Mutations in a nanobody modelled against ribonuclease VapC

Target, ribonuclease VapC from the Microgenomates group: MDKFLIDSDIIIWYLKGRDKEVQLLEELSRKGELFTSVVTIAEIRAGLTKDAKKIIRELKNIFKPLDITEEIAELTGEFKQKYKLDIADMFIAATAVVNKLTLVTYNKKHFSMPQIKLYSVSTPR

Starting nanobody, numbered sequentially along the chain: QVQLVESGGGLVQTGDSLRLSCAASGRTISKYLMGWFRQAPGKERELVAAISPSGGDTYYADFAKGRFTISRDNAKNMLYLRMSSLKPEDTAVYYCAATFGVGFGVDPKQYKYWGQGTQVTVSS

Predicted starting complex, target first:
């Protein structure tokens, strides 16, 4: 059973109702279990104004949130030092590696680490 | 694939109550936004009620508030609509609908899966 870590960009488009992301997430839910990071939850919450508590509650029903552990935080620091990319992306990368998840994101350029397994998605514009 | 089958429609009189059921198969519906829609002859399909995947949040069209109750039983893979104080204006084909995820879409185009509908006819 596959385990997918869903990045914030995909979940945000899904919440806006874009068909591509709704279809992608439904397909992934057939293939395996859906996860998200608490970093992603924070980013989504920051963008919500109406019904935020209800939306976050239902997101947690669909995506199992994963906490930032000390192991994840340390690996995030190592990734930040090595790749010099945005720290939020490095948290996502470390979460995927530590929890052995397949990362689902449009920002493949930011996740070139050999330790990361990427799910093949087309970048939307 | 989610398959949806409505039941419980029929001919009733003004003031009666009726419970519609929607049996889902192919997948558990626990991660699906579910809704009931209706379509009267010559009219567009309109939302009656929607319910979040967990069942914790509901939305009702103005004409349904206070008279209709949407509910779900994720363990049995069922969606329900209890209709009370029925009026002739409620005469329509009632459809069960589903889409993956969260939100309260009032637009039928937001729903991917549809049942074939069940007729409700309310006589004077």

All structures and binding outcomes here are predictions from a modelled interface, not measurements.

Trial 1. Mutating binder Gln110 to Lys in CDR3 had a positive predicted effect and was carried forward. Glutamine had made no lasting contact, whereas lysine just reached target Gly17 and Asp19. A positive charge near the aspartate may have outweighed the loss of a hydrogen bond from the binder's Val102 backbone to target Tyr14.

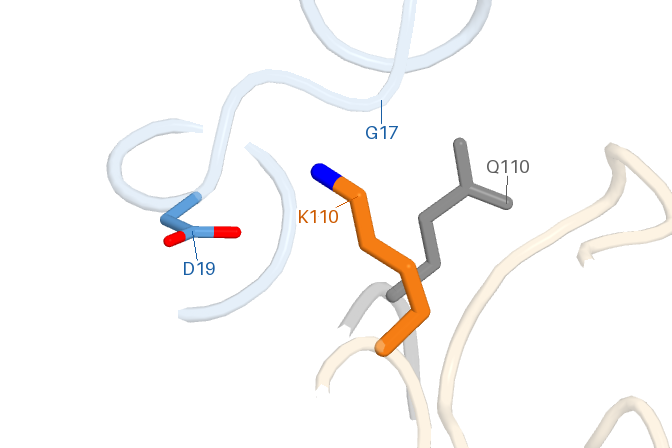
Gln110 to Lys beside target Gly17 and Asp19, with the old side chain gray, the new one orange and target residues blue. Here and below, any dashes link polar atoms that lie close in one sampled model; a bond that most other predictions lack is treated as absent in the text.

Trial 2. With Ser54 to Thr in CDR2, the modelled interaction got stronger, and the mutation joined the parent sequence. Like serine, threonine hydrogen-bonded to target Glu58 through backbone and side chain and rested against Asn61, but it also packed against Glu58. Its extra methyl group probably improved the fit without sacrificing the hydroxyl.

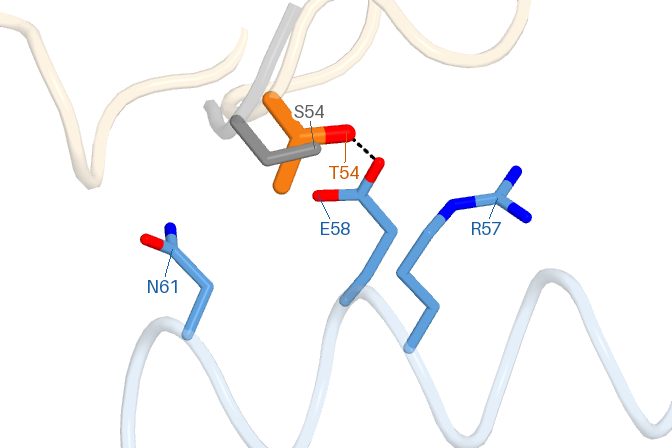
Ser54 to Thr with target Arg57, Glu58 and Asn61.

Trial 3. Lys31 to Met in CDR1 had a large negative predicted effect and was discarded. Lysine had lain against target Ile62 and hydrogen-bonded to its backbone. In a shifted pose, methionine contacted target Tyr14, Leu25, Glu26 and Ile62. New hydrogen bonds formed, but binder Arg27 and Ser30 lost theirs to target Ser29 and Asn61, respectively. The nonpolar side chain may have pulled the loop toward the patch that binder Phe100 already occupied.

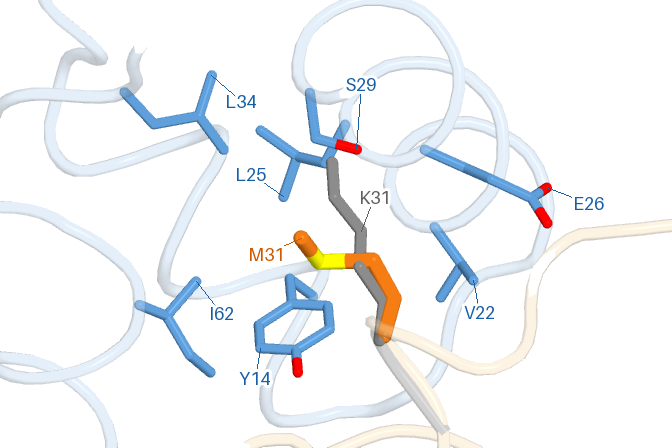
Lys31 to Met, with the old binder overlaid on the new pose, near target Tyr14, Leu25, Glu26 and Ile62.

Trial 4. Gly55 to Asn in CDR2, with Phe100 to Met and Val102 to Ile in CDR3, made the modelled interaction much weaker, and none was kept. In the parent sequence, Gly55 had grazed target Glu58, Phe100 had covered Tyr14, Leu25, Glu26, Ser29 and Ile62, and Val102 had met Tyr14 and Glu58. The variant could not be placed reliably. Loss of the aromatic ring was a plausible cause, although this trial did not isolate it.

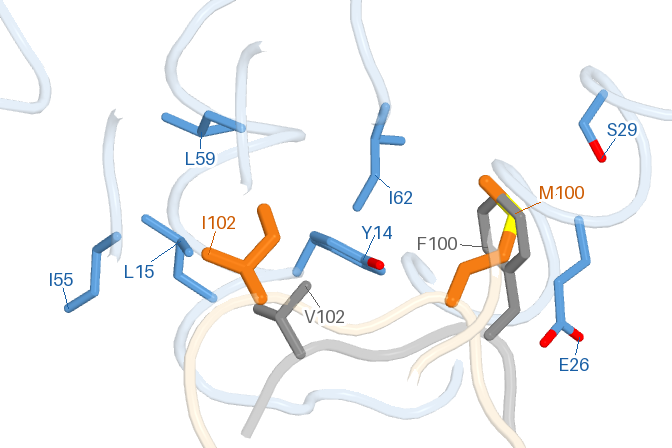
Phe100 to Met and Val102 to Ile among target residues including Tyr14, Glu26 and Ile62.

Trial 5. The predicted effect was positive for Ser30 to Asn, Ser52 to Thr and Gly101 to Ser, one in each CDR, and all entered the parent sequence. As before, binder residue 30 hydrogen-bonded through its backbone to target Asn61, residue 52 bonded to and packed against Glu58, and residue 101 skimmed Tyr14. Binder Lys31 lost its hydrogen bond to the target's Ile62 backbone. These contacts did not explain the gain.

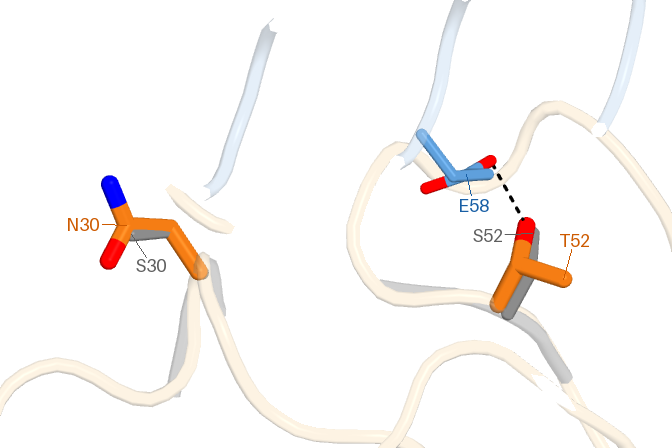
Ser52 to Thr and Ser30 to Asn, shown with target Glu58.

Trial 6. Pro53 to Leu in CDR2 weakened the modelled interaction, so proline stayed. It had only brushed target Glu58 and Asn61, while leucine packed against Ile62. Binder Asp57 gained a salt bridge to target Arg57 but approached the like-charged Glu58. The backbone hydrogen bonds of binder Asn30 and Thr54 were lost, as was Lys31's packing against target Ile62, suggesting that the larger, more flexible residue disturbed its neighbours.

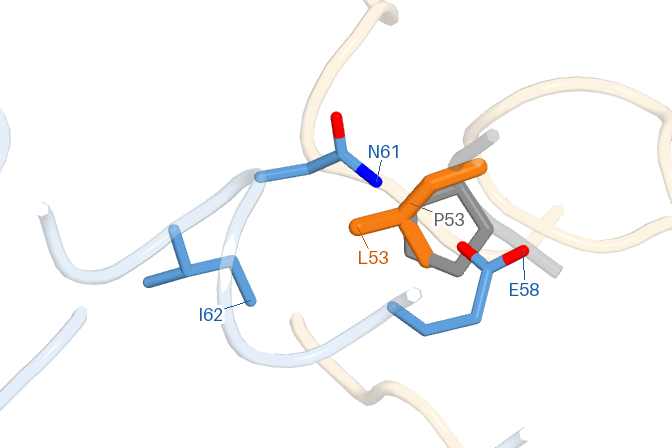
Pro53 to Leu with target Glu58, Asn61 and Ile62.

Trial 7. Asn30 to His in CDR1 was predicted to be about neutral and was not adopted. Both residues hydrogen-bonded to target Asn61 through the binder backbone, which probably made the side chain's identity of little consequence.

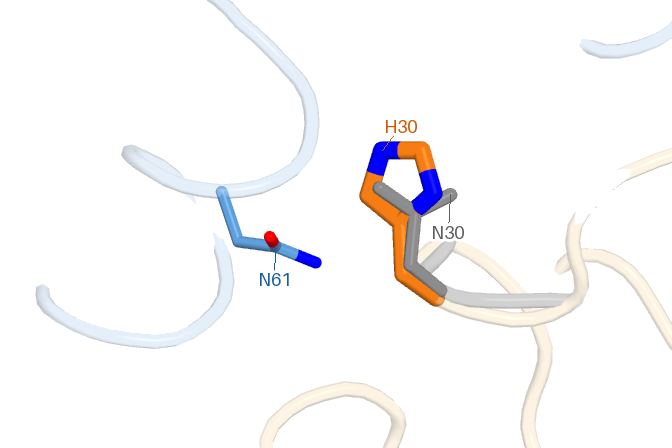
Asn30 to His beside target Asn61.

Trial 8. Gly103 to Val in CDR3 strengthened the modelled interaction and was retained. Glycine had no persistent contact, but valine reached target Leu15, and binder Lys110 gained a hydrogen bond to the target's Gly17 backbone. The branched side chain likely covered nonpolar surface and may also have steadied the loop.

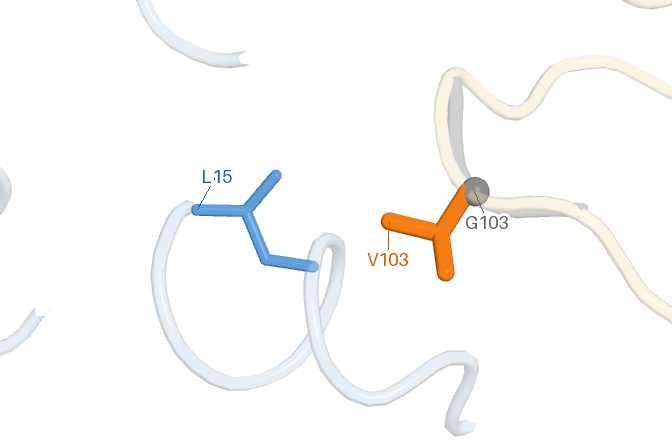
Gly103 to Val beside target Leu15.

Trial 9. After Ser101 to Lys in CDR3, the modelled interaction was essentially unchanged, and serine remained. In place of a glancing contact with target Tyr14, lysine lay against Val22, and the binder's Phe100 backbone hydrogen-bonded to Tyr14. However, binder Val103 left target Leu15, and Lys110 lost its bond to Gly17. Gains and losses appeared to cancel.

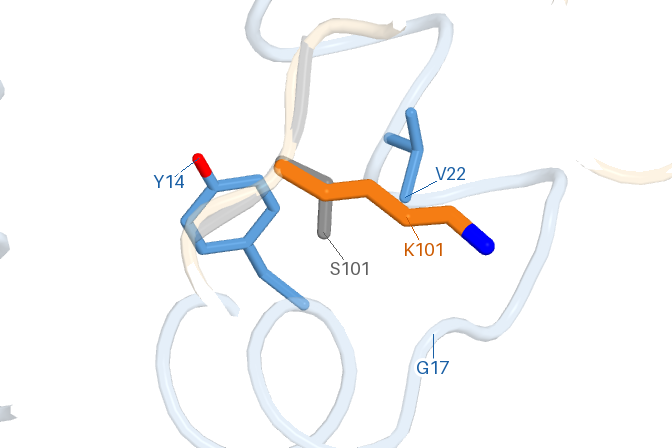
Ser101 to Lys with target Tyr14, Gly17 and Val22.

Trial 10. Together, Lys31 to Thr in CDR1 and Ser101 to Thr and Val103 to Ile in CDR3 had a roughly neutral predicted effect, leaving the parent sequence as it was. Binder Thr31 preserved the packing against target Ile62, Thr101 met Val22 where serine had skimmed Tyr14, and Ile103 reached Ile55 as well as Leu15. The added contact brought no evident benefit, though opposing effects could not be excluded.

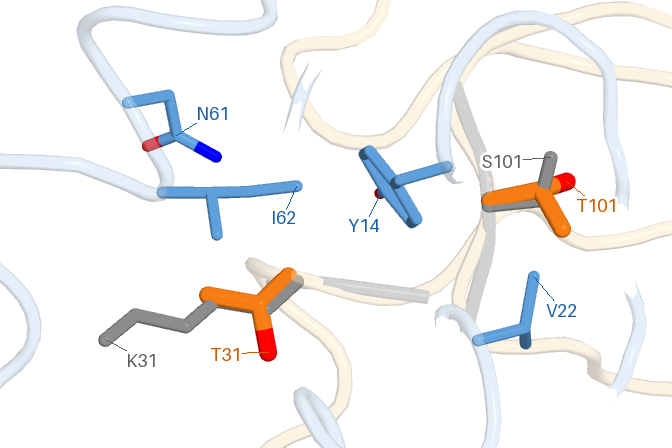
Lys31 to Thr and Ser101 to Thr with target Tyr14, Val22, Asn61 and Ile62.

Trial 11. Tyr32 to Arg in CDR1, Gly55 to Trp in CDR2 and Tyr113 to Phe in CDR3 had a strongly negative predicted effect and were dropped. Arg32 replaced a hydrogen bond to target Glu26 with a salt bridge, but sat near the positive target Arg30. Lacking a hydroxyl, Phe113 lost the hydrogen bonds to both residues. Trp55 packed against and bonded to target Arg57 and Glu58, where glycine had made little contact, while binder Arg27, Asn30 and Thr54 gave up contacts. Lost hydrogen bonds, repulsion and bulk could each have contributed.

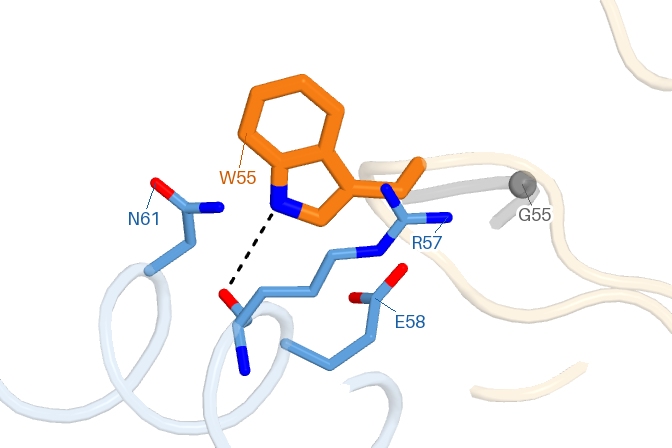
Gly55 to Trp with target Arg57, Glu58 and Asn61.

Trial 12. When Thr54 to Asp in CDR2 was combined with Val103 to Lys and Tyr113 to Ser in CDR3, the modelled interaction got far weaker, and the parent sequence stood. Asp54 formed a salt bridge with target Arg57, but put a negative charge beside Glu58, where threonine's hydroxyl had bonded. Lys103 still lay against target Leu15 and added a hydrogen bond to its backbone. Ser113 lost tyrosine's contacts with target Glu26 and Arg30, and binder Lys112 lost its salt bridge to Glu26. Poorer pairing with either glutamate could have been responsible.

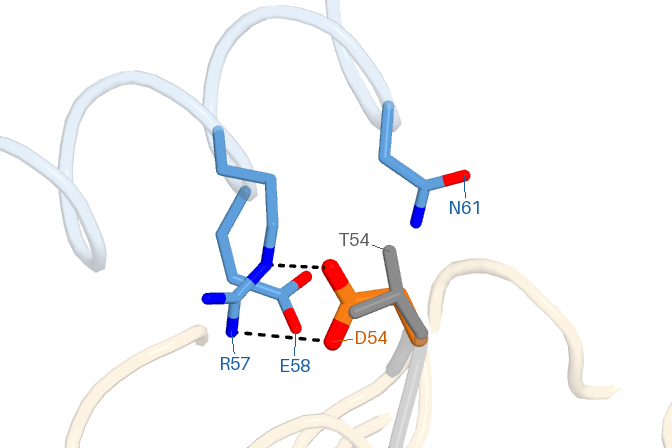
Thr54 to Asp with target Arg57, Glu58 and Asn61.

Trial 13. Val103 to Ile alone left the modelled interaction about as strong and was not kept. The longer CDR3 side chain touched target Ile55 in addition to Leu15, while binder Val102 stopped packing against target Tyr14. Valine seemed large enough for this site.

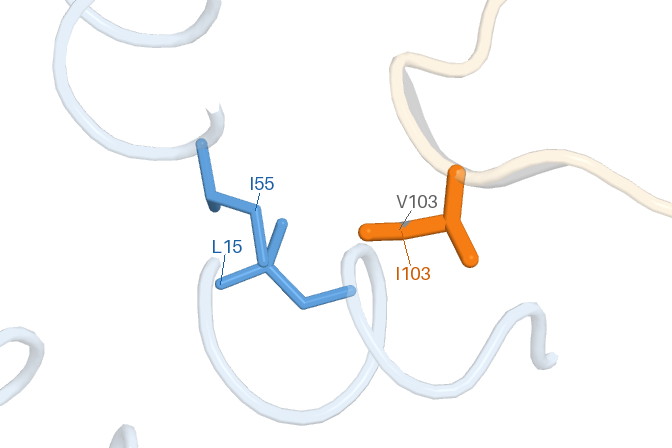
Val103 to Ile with target Leu15 and Ile55.

Trial 14. For Phe100 to Lys in CDR3, the predicted effect was large and negative, so phenylalanine stayed. Its ring had spanned target Tyr14, Leu25, Glu26, Ser29 and Ile62, and the variant yielded no dependable pose from which to read contacts. A flexible, charged chain was probably a poor substitute for a broad ring on this largely nonpolar patch, even with Glu26 nearby.

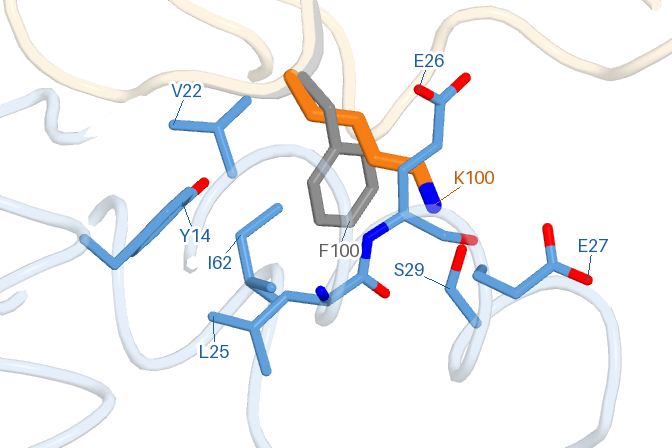
Phe100 to Lys, overlaid on the earlier design's pose, near target Tyr14, Leu25, Glu26, Ser29 and Ile62.

Trial 15. Val102 to Ile in CDR3 had no appreciable predicted effect and was not adopted. Isoleucine kept valine's contacts with target Glu58 and Ile62 and added Leu15 and Leu59, but both it and binder Phe100 ceased packing against Tyr14. This apparently even trade suggested that the loss in trial 4 owed more to the other mutations.

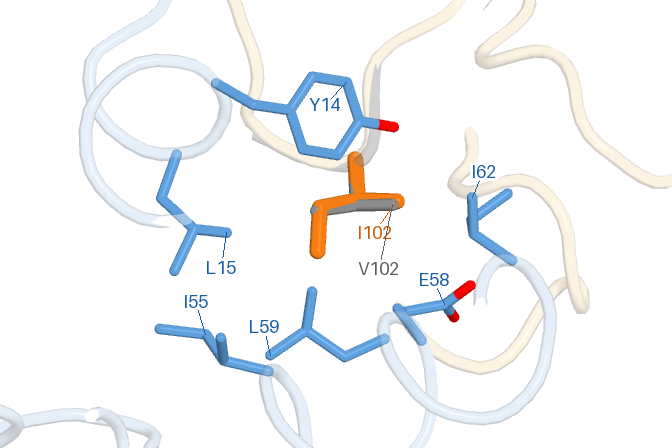
Val102 to Ile with target Tyr14, Leu15, Glu58, Leu59 and Ile62.

The best design was the parent sequence established in trial 8: QVQLVESGGGLVQTGDSLRLSCAASGRTINKYLMGWFRQAPGKERELVAAITPTGGDTYYADFAKGRFTISRDNAKNMLYLRMSSLKPEDTAVYYCAATFSVVFGVDPKKYKYWGQGTQVTVSS

It carried Ser30 to Asn, Ser52 to Thr, Ser54 to Thr, Gly101 to Ser, Gly103 to Val and Gln110 to Lys. Its modelled interaction was much stronger than that of the starting nanobody, and its interface was predicted with confidence.

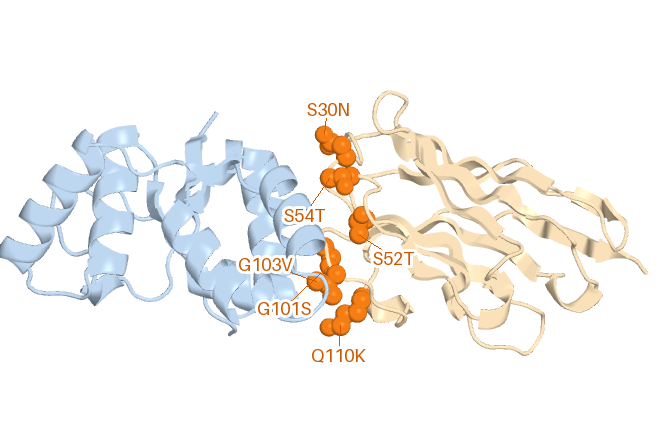
The final complex, with the target pale blue, the binder pale orange and side chains that differ from the start as orange spheres.

Overall, the predictions favored a nonpolar CDR3 centre flanked by polar partners for target Glu26 and Glu58. The centre called for an aromatic ring at binder position 100, on the target patch around Tyr14, Leu25 and Ile62, with valine or isoleucine at 102 and 103. Hydroxyl groups suited the glutamates: binder Thr52 and Thr54 at Glu58, and Tyr32 and Tyr113 at Glu26, supported by a salt bridge from Lys112. In the final model, binder Lys110 and Asp57 also paired with the opposite charges of target Asp19 and Lys54, and binder Arg27 hydrogen-bonded to target Ser29. Binder positions 30 and 101 tolerated the alternatives tried.

The predictions disfavored lysine at binder position 100, methionine at 31 and leucine at 53. Less certainly, because these were tested only in combinations, they argued against methionine at 100, an acid at 54, enlarging Gly55 or replacing Tyr113. Small additions that preserved the surrounding contacts generally fared better than new contacts gained at their expense.